# Refining an antibody against a bacterial HPr protein

The target is a bacterial HPr family phosphocarrier protein.

Target sequence: MAEPTVGPGGGGGSAEVAERDVEVVNAEGMHARPSHLFVVTANRFGCEVELGLGDRKVNGKSIMMIMTLAAECGSRLRIRAKGPGASEAVESLVKLVSSGFKA

Starting antibody Fv, numbered sequentially along each chain: VH: EVKLDETGGGLVQPGRPMKLSCVASGFGYGIGLMNWVRQSPEKGLEWVAQILLENYDSETYYSDSVKGRFTISRDDSKSSVYLQMNNLRVEDMGIYYCTGISSFHIYWGQGTSVTVSS VL: DVVMTQTPLSLPVSLGDQASISCRSSQSLDSTIAKDFFRWYLQKPGQSPKVLIYKVSNRASGVPDRFSGSGSGTDFTLKISRVEAEDLGVYFCSQDFGSPITFGGGTKLEIK

Every structure and binding effect described here is computed rather than measured.

## Round 1

Heavy-chain Y29E and L53G come with light-chain I33V. Only I33 starts with steady contacts, against target T41, K95 and L96. Computed binding drops sharply. The variant cannot be placed reliably on the target, and no single replacement can be blamed.

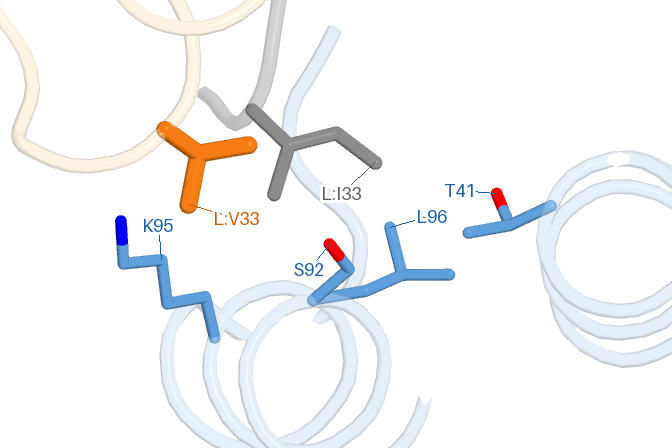
Light-chain I33V (old side chain gray, new orange) beside target T41, K95 and L96 (blue). These views use one predicted model apiece and draw its polar contacts as dashes; a bond that most other predictions lack is treated as absent in the text.

## Round 2

Heavy-chain G30M and Q50N alter residues that graze target R44 and V40, respectively, while light-chain F37L removes a ring resting on R44. The set is predicted to weaken binding greatly, leaving no dependable pose. Aromatic rings suit arginine's flat, charged end, so losing one may contribute.

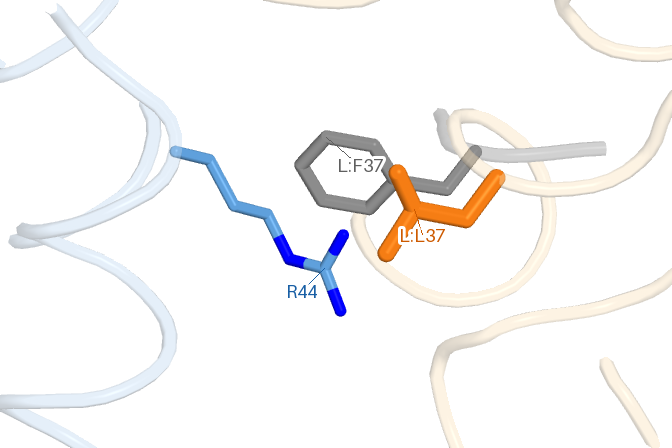
Light-chain F37L beside target R44.

## Round 3

Heavy-chain F104N replaces a phenylalanine lying against target F45 and E88. Computed binding goes far down, and the complex becomes uncertain. A small, polar asparagine probably cannot reproduce the ring's packing.

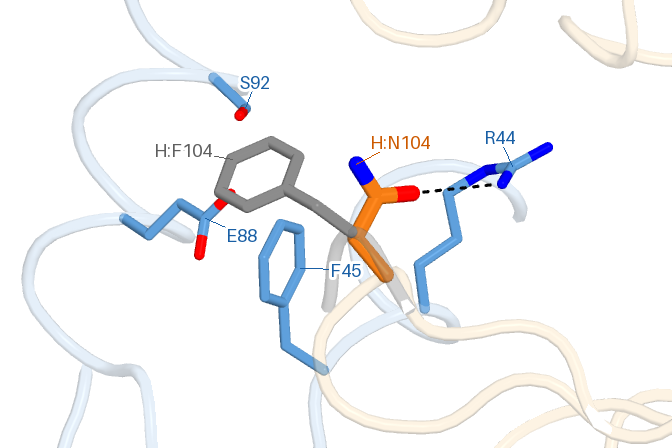
Heavy-chain F104N with target R44, F45, E88 and S92.

## Round 4

This round combines heavy-chain G32T and L33Y with light-chain G98Q. L33 leans on target R44, while both glycines only skim the target. A large loss of binding is predicted. No clear pose emerges, perhaps because the bigger side chains crowd the interface.

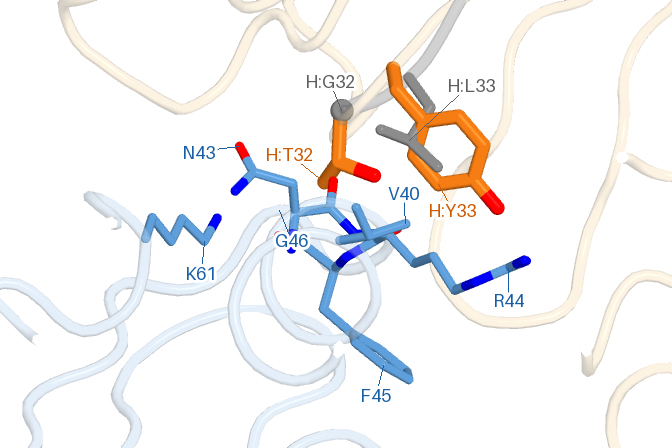
Heavy-chain G32T and L33Y near target V40, N43 and R44.

## Round 5

Heavy-chain G32L joins light-chain T32I and S99K. The threonine rests on target K102 and A103, while the glycine brushes target N43 and the serine target H36. Computed binding falls steeply, with no trustworthy structure to explain why. The starting antibody remains the best design so far.

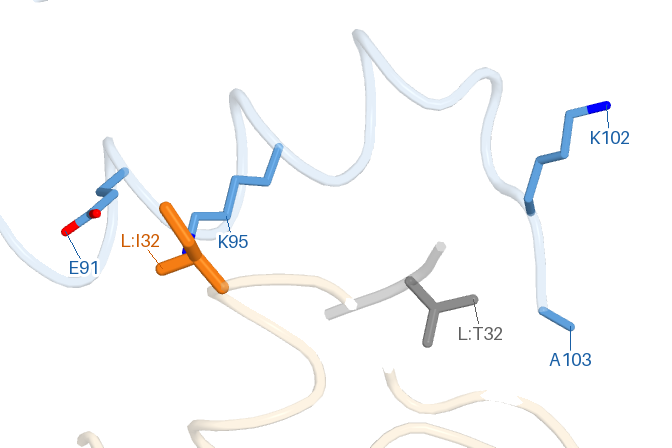
Light-chain T32I near target K95, K102 and A103.

## Round 6

The replacements are heavy-chain G32L, E54G and S102Q. The old residues touch the target lightly: G32 at N43, E54 at N43 and K61, and S102 at R44. Together they are predicted to strengthen binding greatly, and all three are carried forward.

In a shifted pose, heavy-chain L32 meets target G46, and the G54 backbone hydrogen-bonds to target N43. Heavy-chain Q102 stays peripheral, and F104 loses its packing. Leucine may add useful surface while glycine lets its loop settle closer, but their contributions cannot be separated.

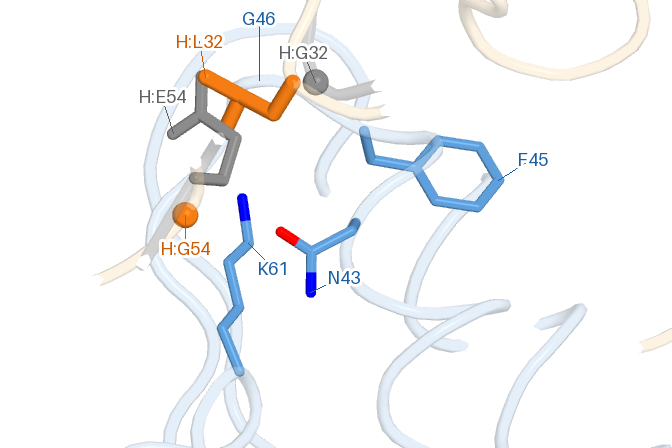
Heavy-chain G32L and E54G with target N43, G46 and K61.

## Round 7

Light-chain T32I is tried alone, at a threonine that now has no steady target contact. Computed binding goes down heavily, and no reliable pose is found. Lost contacts do not explain this; the loop may tolerate a larger, nonpolar side chain poorly.

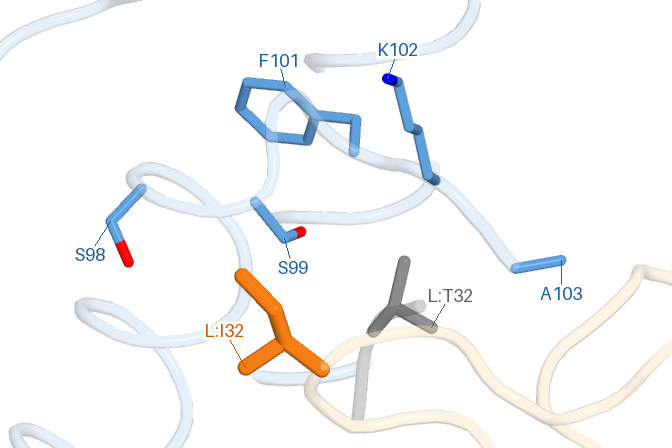
Light-chain T32I near target F101, K102 and A103.

## Round 8

Heavy-chain I101Y accompanies light-chain S28P and F97D. I101 lies against target R44, S28 grazes target A103, and F97 nestles among target L37, L96, K102 and A103. The combination is predicted to weaken binding. The tyrosine still meets R44, but the aspartate retains only A103, suggesting that a small, charged group suits the target's leucines poorly.

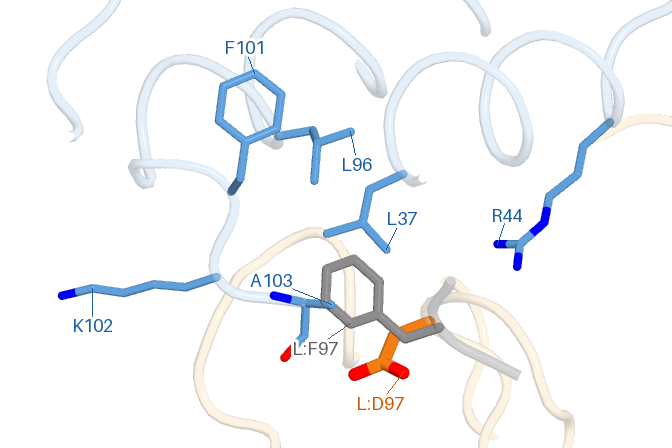
Light-chain F97D with target L37, L96, K102 and A103.

## Round 9

Heavy-chain L32I comes with light-chain F37N and G98P. L32 contacts target G46, F37 rests on target R44, and G98 skims target L37 and V40. Predicted binding is much weaker, without a settled pose. Losing the ring or stiffening a loop with proline could each be responsible.

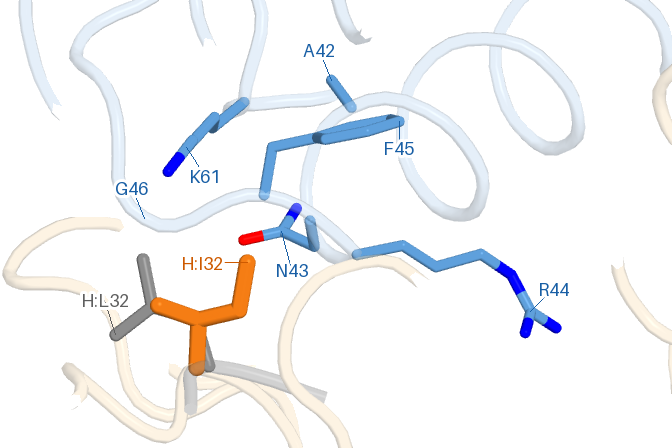
Heavy-chain L32I near target N43, F45 and G46.

## Round 10

This round makes heavy-chain L53K, G54N and Q102E. The G54 backbone bonds to target N43, while L53 and Q102 lightly touch target N43 and R44, respectively. Computed binding plunges, and the variant has no dependable placement. Losing glycine's backbone freedom is one possible cause.

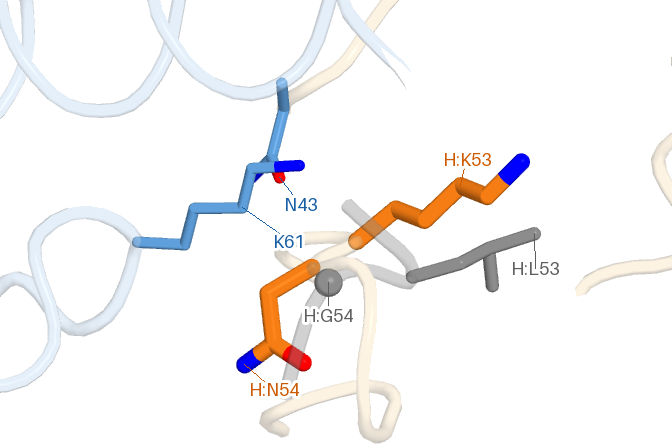
Heavy-chain L53K and G54N beside target N43 and K61.

## Round 11

Heavy-chain Y29N and L53T join light-chain F97L. Y29 lies on target P84, L53 brushes target N43, and F97 spans target L37, L96, K102 and A103. These replacements are predicted to weaken binding substantially.

The pose moves, and heavy-chain T53 hydrogen-bonds to target N43 while G54 stops doing so. Heavy-chain N29 leaves target P84, and light-chain L97 makes only glancing contacts. The new bonds apparently cannot offset the lost aromatic packing.

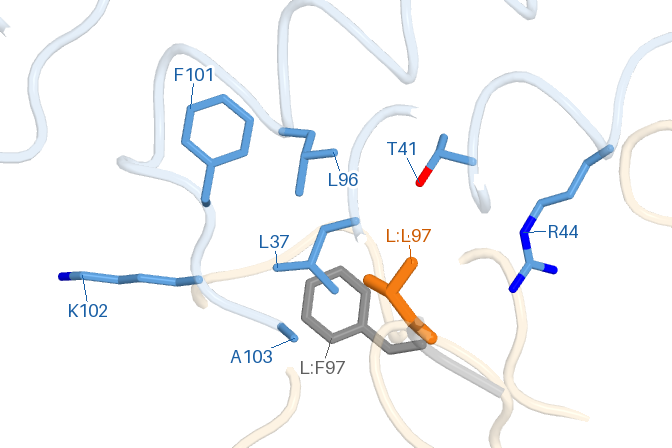
Light-chain F97L among target L37, L96, K102 and A103.

## Round 12

Next come heavy-chain L52W, D57H and S103Y. L52 sits against target V39, V40 and N43, whereas D57 has no steady partner. S103 hydrogen-bonds to target R44 and E88 and touches F45. Computed binding goes far down. No convincing pose results, plausibly because large rings do not fit where leucine and serine sat.

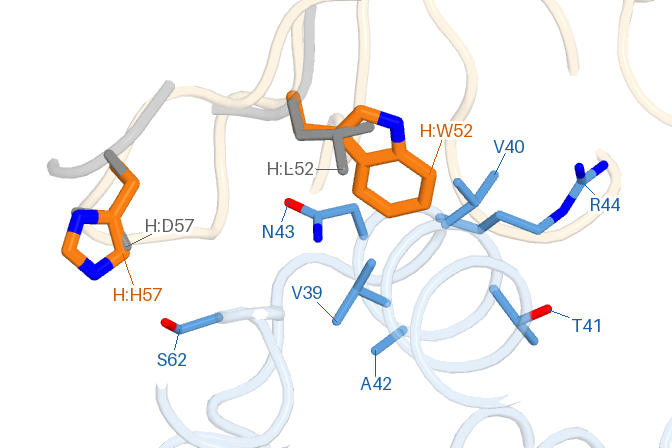
Heavy-chain L52W and D57H near target V39, V40, N43 and S62.

## Round 13

Heavy-chain G54M is combined with light-chain T32S and A34S. G54 bonds to target N43, T32 lacks a steady contact, and A34 touches target A103. The prediction is a large drop in binding.

In an altered pose, light-chain S32 reaches target K95 and S34 keeps target A103. Heavy-chain M54 lacks the bond to target N43, and E59 loses its bond to target I63, which may account for the decline.

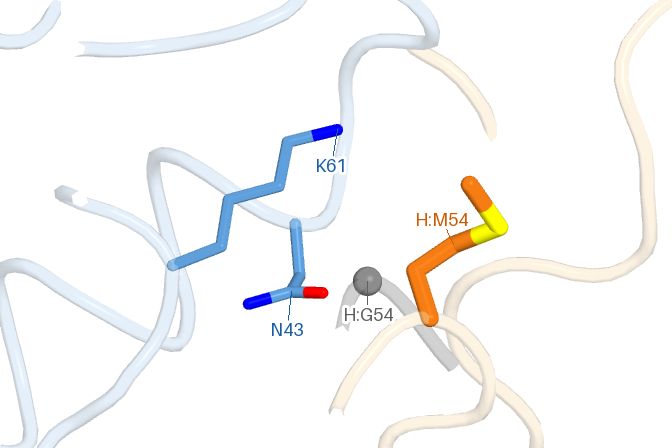
Heavy-chain G54M beside target N43 and K61.

## Round 14

Heavy-chain L33Y alone replaces a leucine tucked against target V40 and N43. It is predicted to weaken binding severely. The tyrosine hydrogen-bonds to the V40 backbone and contacts target N43 and R44, but the antibody shifts. Heavy-chain L32 leaves target G46, L52 leaves target V40, and G54 loses its bond to target N43. The larger ring seems to gain contacts at its neighbors' expense.

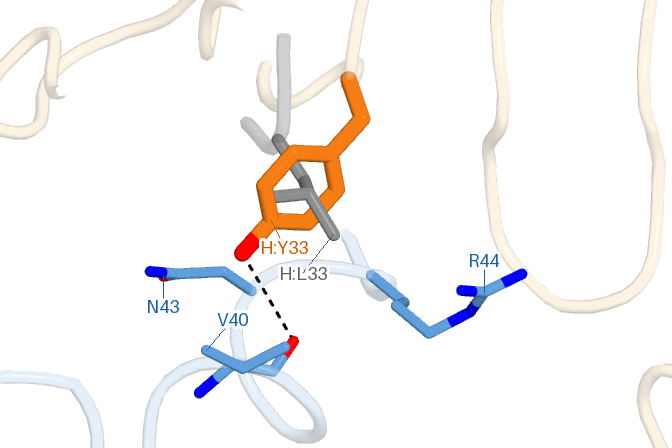
Heavy-chain L33Y with target V40, N43 and R44.

## Round 15

Heavy-chain Q102W accompanies light-chain S31D and I33E. Q102 grazes target R44, S31 hydrogen-bonds to target A103, and I33 lies against target K95 and L96. Computed binding goes down. The tryptophan reaches target P84 and G85, but the aspartate loses the A103 bonds and the glutamate keeps only K95. Acidic groups may be unwelcome beside the target's leucine and C-terminus.

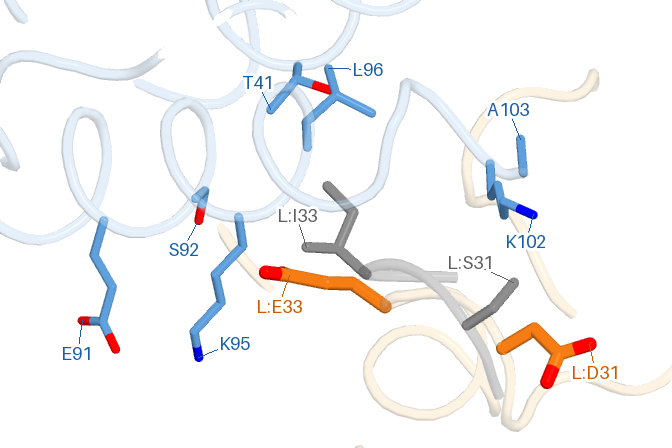
Light-chain S31D and I33E near target K95, L96, K102 and A103.

## Round 16

Heavy-chain F104T joins light-chain A34I and D36Y. F104 now only skims target R44, E88 and S92, A34 contacts target A103, and D36 brushes target K95. Binding is predicted to be far weaker.

The tyrosine settles against K95 and the isoleucine keeps A103. However, light-chain S31 loses its backbone bond to target A103, and F97 leaves target L96 and K102. Added bulk may disturb this side of the interface.

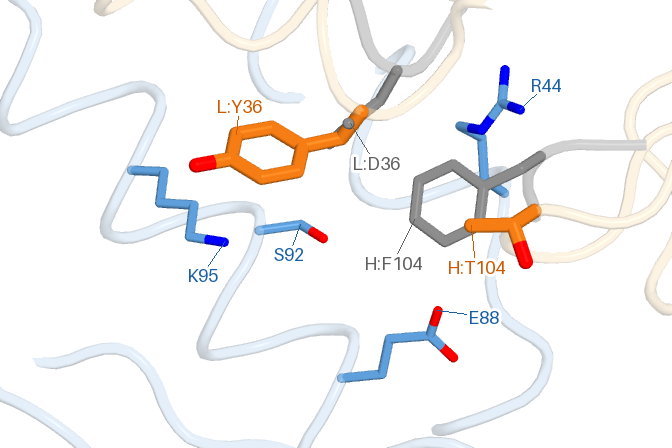
Heavy-chain F104T and light-chain D36Y with target R44, E88, S92 and K95.

## Round 17

Heavy-chain Y29Q and G54E come with light-chain D30M. Y29 rests on target P84, G54 bonds to target N43, and D30 grazes target A103. Computed binding falls a long way.

The pose shifts, and the restored glutamate trades the N43 bond for a salt bridge with target K61. Neither other new residue holds a steady contact. The result fits a preference for glycine at heavy-chain 54 without isolating it.

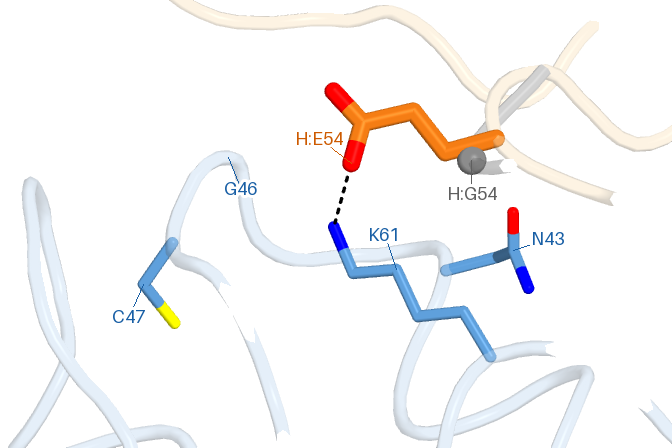
Heavy-chain G54E near target N43 and K61.

## Round 18

Light-chain T32S alone removes a methyl group from a threonine with no steady target contact. Computed binding goes up, and the replacement is kept. The serine lies against target K95 and hydrogen-bonds to it. A small, unbranched side chain may present its hydroxyl more easily, which also fits the poor result with isoleucine. The loss in round 13 therefore probably involves the accompanying replacements.

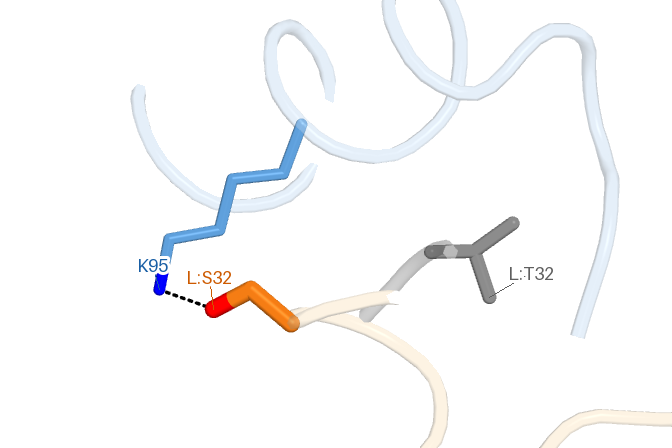
Light-chain T32S beside target K95.

## The final design

The best design overall carries heavy-chain G32L, E54G and S102Q plus light-chain T32S. It is predicted to bind far more strongly than the starting antibody, with a confidently modelled interface.

Final sequence: VH: EVKLDETGGGLVQPGRPMKLSCVASGFGYGILLMNWVRQSPEKGLEWVAQILLGNYDSETYYSDSVKGRFTISRDDSKSSVYLQMNNLRVEDMGIYYCTGIQSFHIYWGQGTSVTVSS VL: DVVMTQTPLSLPVSLGDQASISCRSSQSLDSSIAKDFFRWYLQKPGQSPKVLIYKVSNRASGVPDRFSGSGSGTDFTLKISRVEAEDLGVYFCSQDFGSPITFGGGTKLEIK

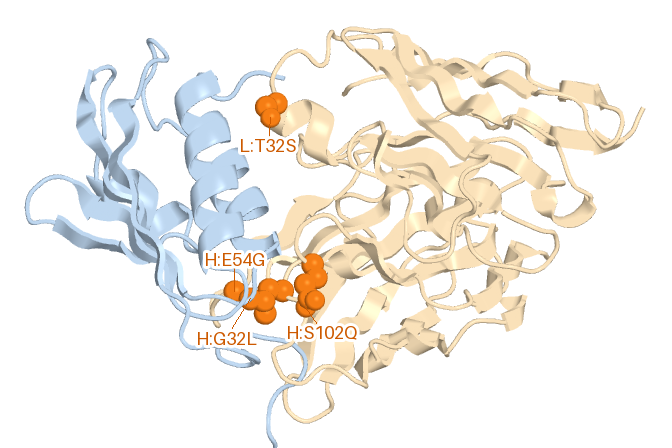
The final complex, with the target pale blue, the antibody pale orange and side chains that differ from the start as orange spheres.

## What this target wants

The predictions favor surrounding target R44 with complementary groups: an acid at light-chain 96, an aromatic ring at light-chain 37, nonpolar packing from heavy-chain I101, and backbone hydrogen bonds from the small heavy-chain S103.

Near target V40 and N43, they favor leucines at heavy-chain 33 and 52 and glycine at 54, although the evidence for the latter two comes from combined replacements. Around target L96, they favor the hydrophobic light-chain I33 and F97. Small polar residues complete that side, with light-chain S31 bonding to the target's C-terminal backbone, and S32 and D36 engaging target K95.

The clearest things to avoid are tyrosine at heavy-chain 33, isoleucine at light-chain 32 and, in the starting pose, asparagine at heavy-chain 104. Combined replacements also caution against putting acids in place of hydrophobic contacts. A new hydrogen bond or salt bridge does not ensure better computed binding when neighboring contacts are lost.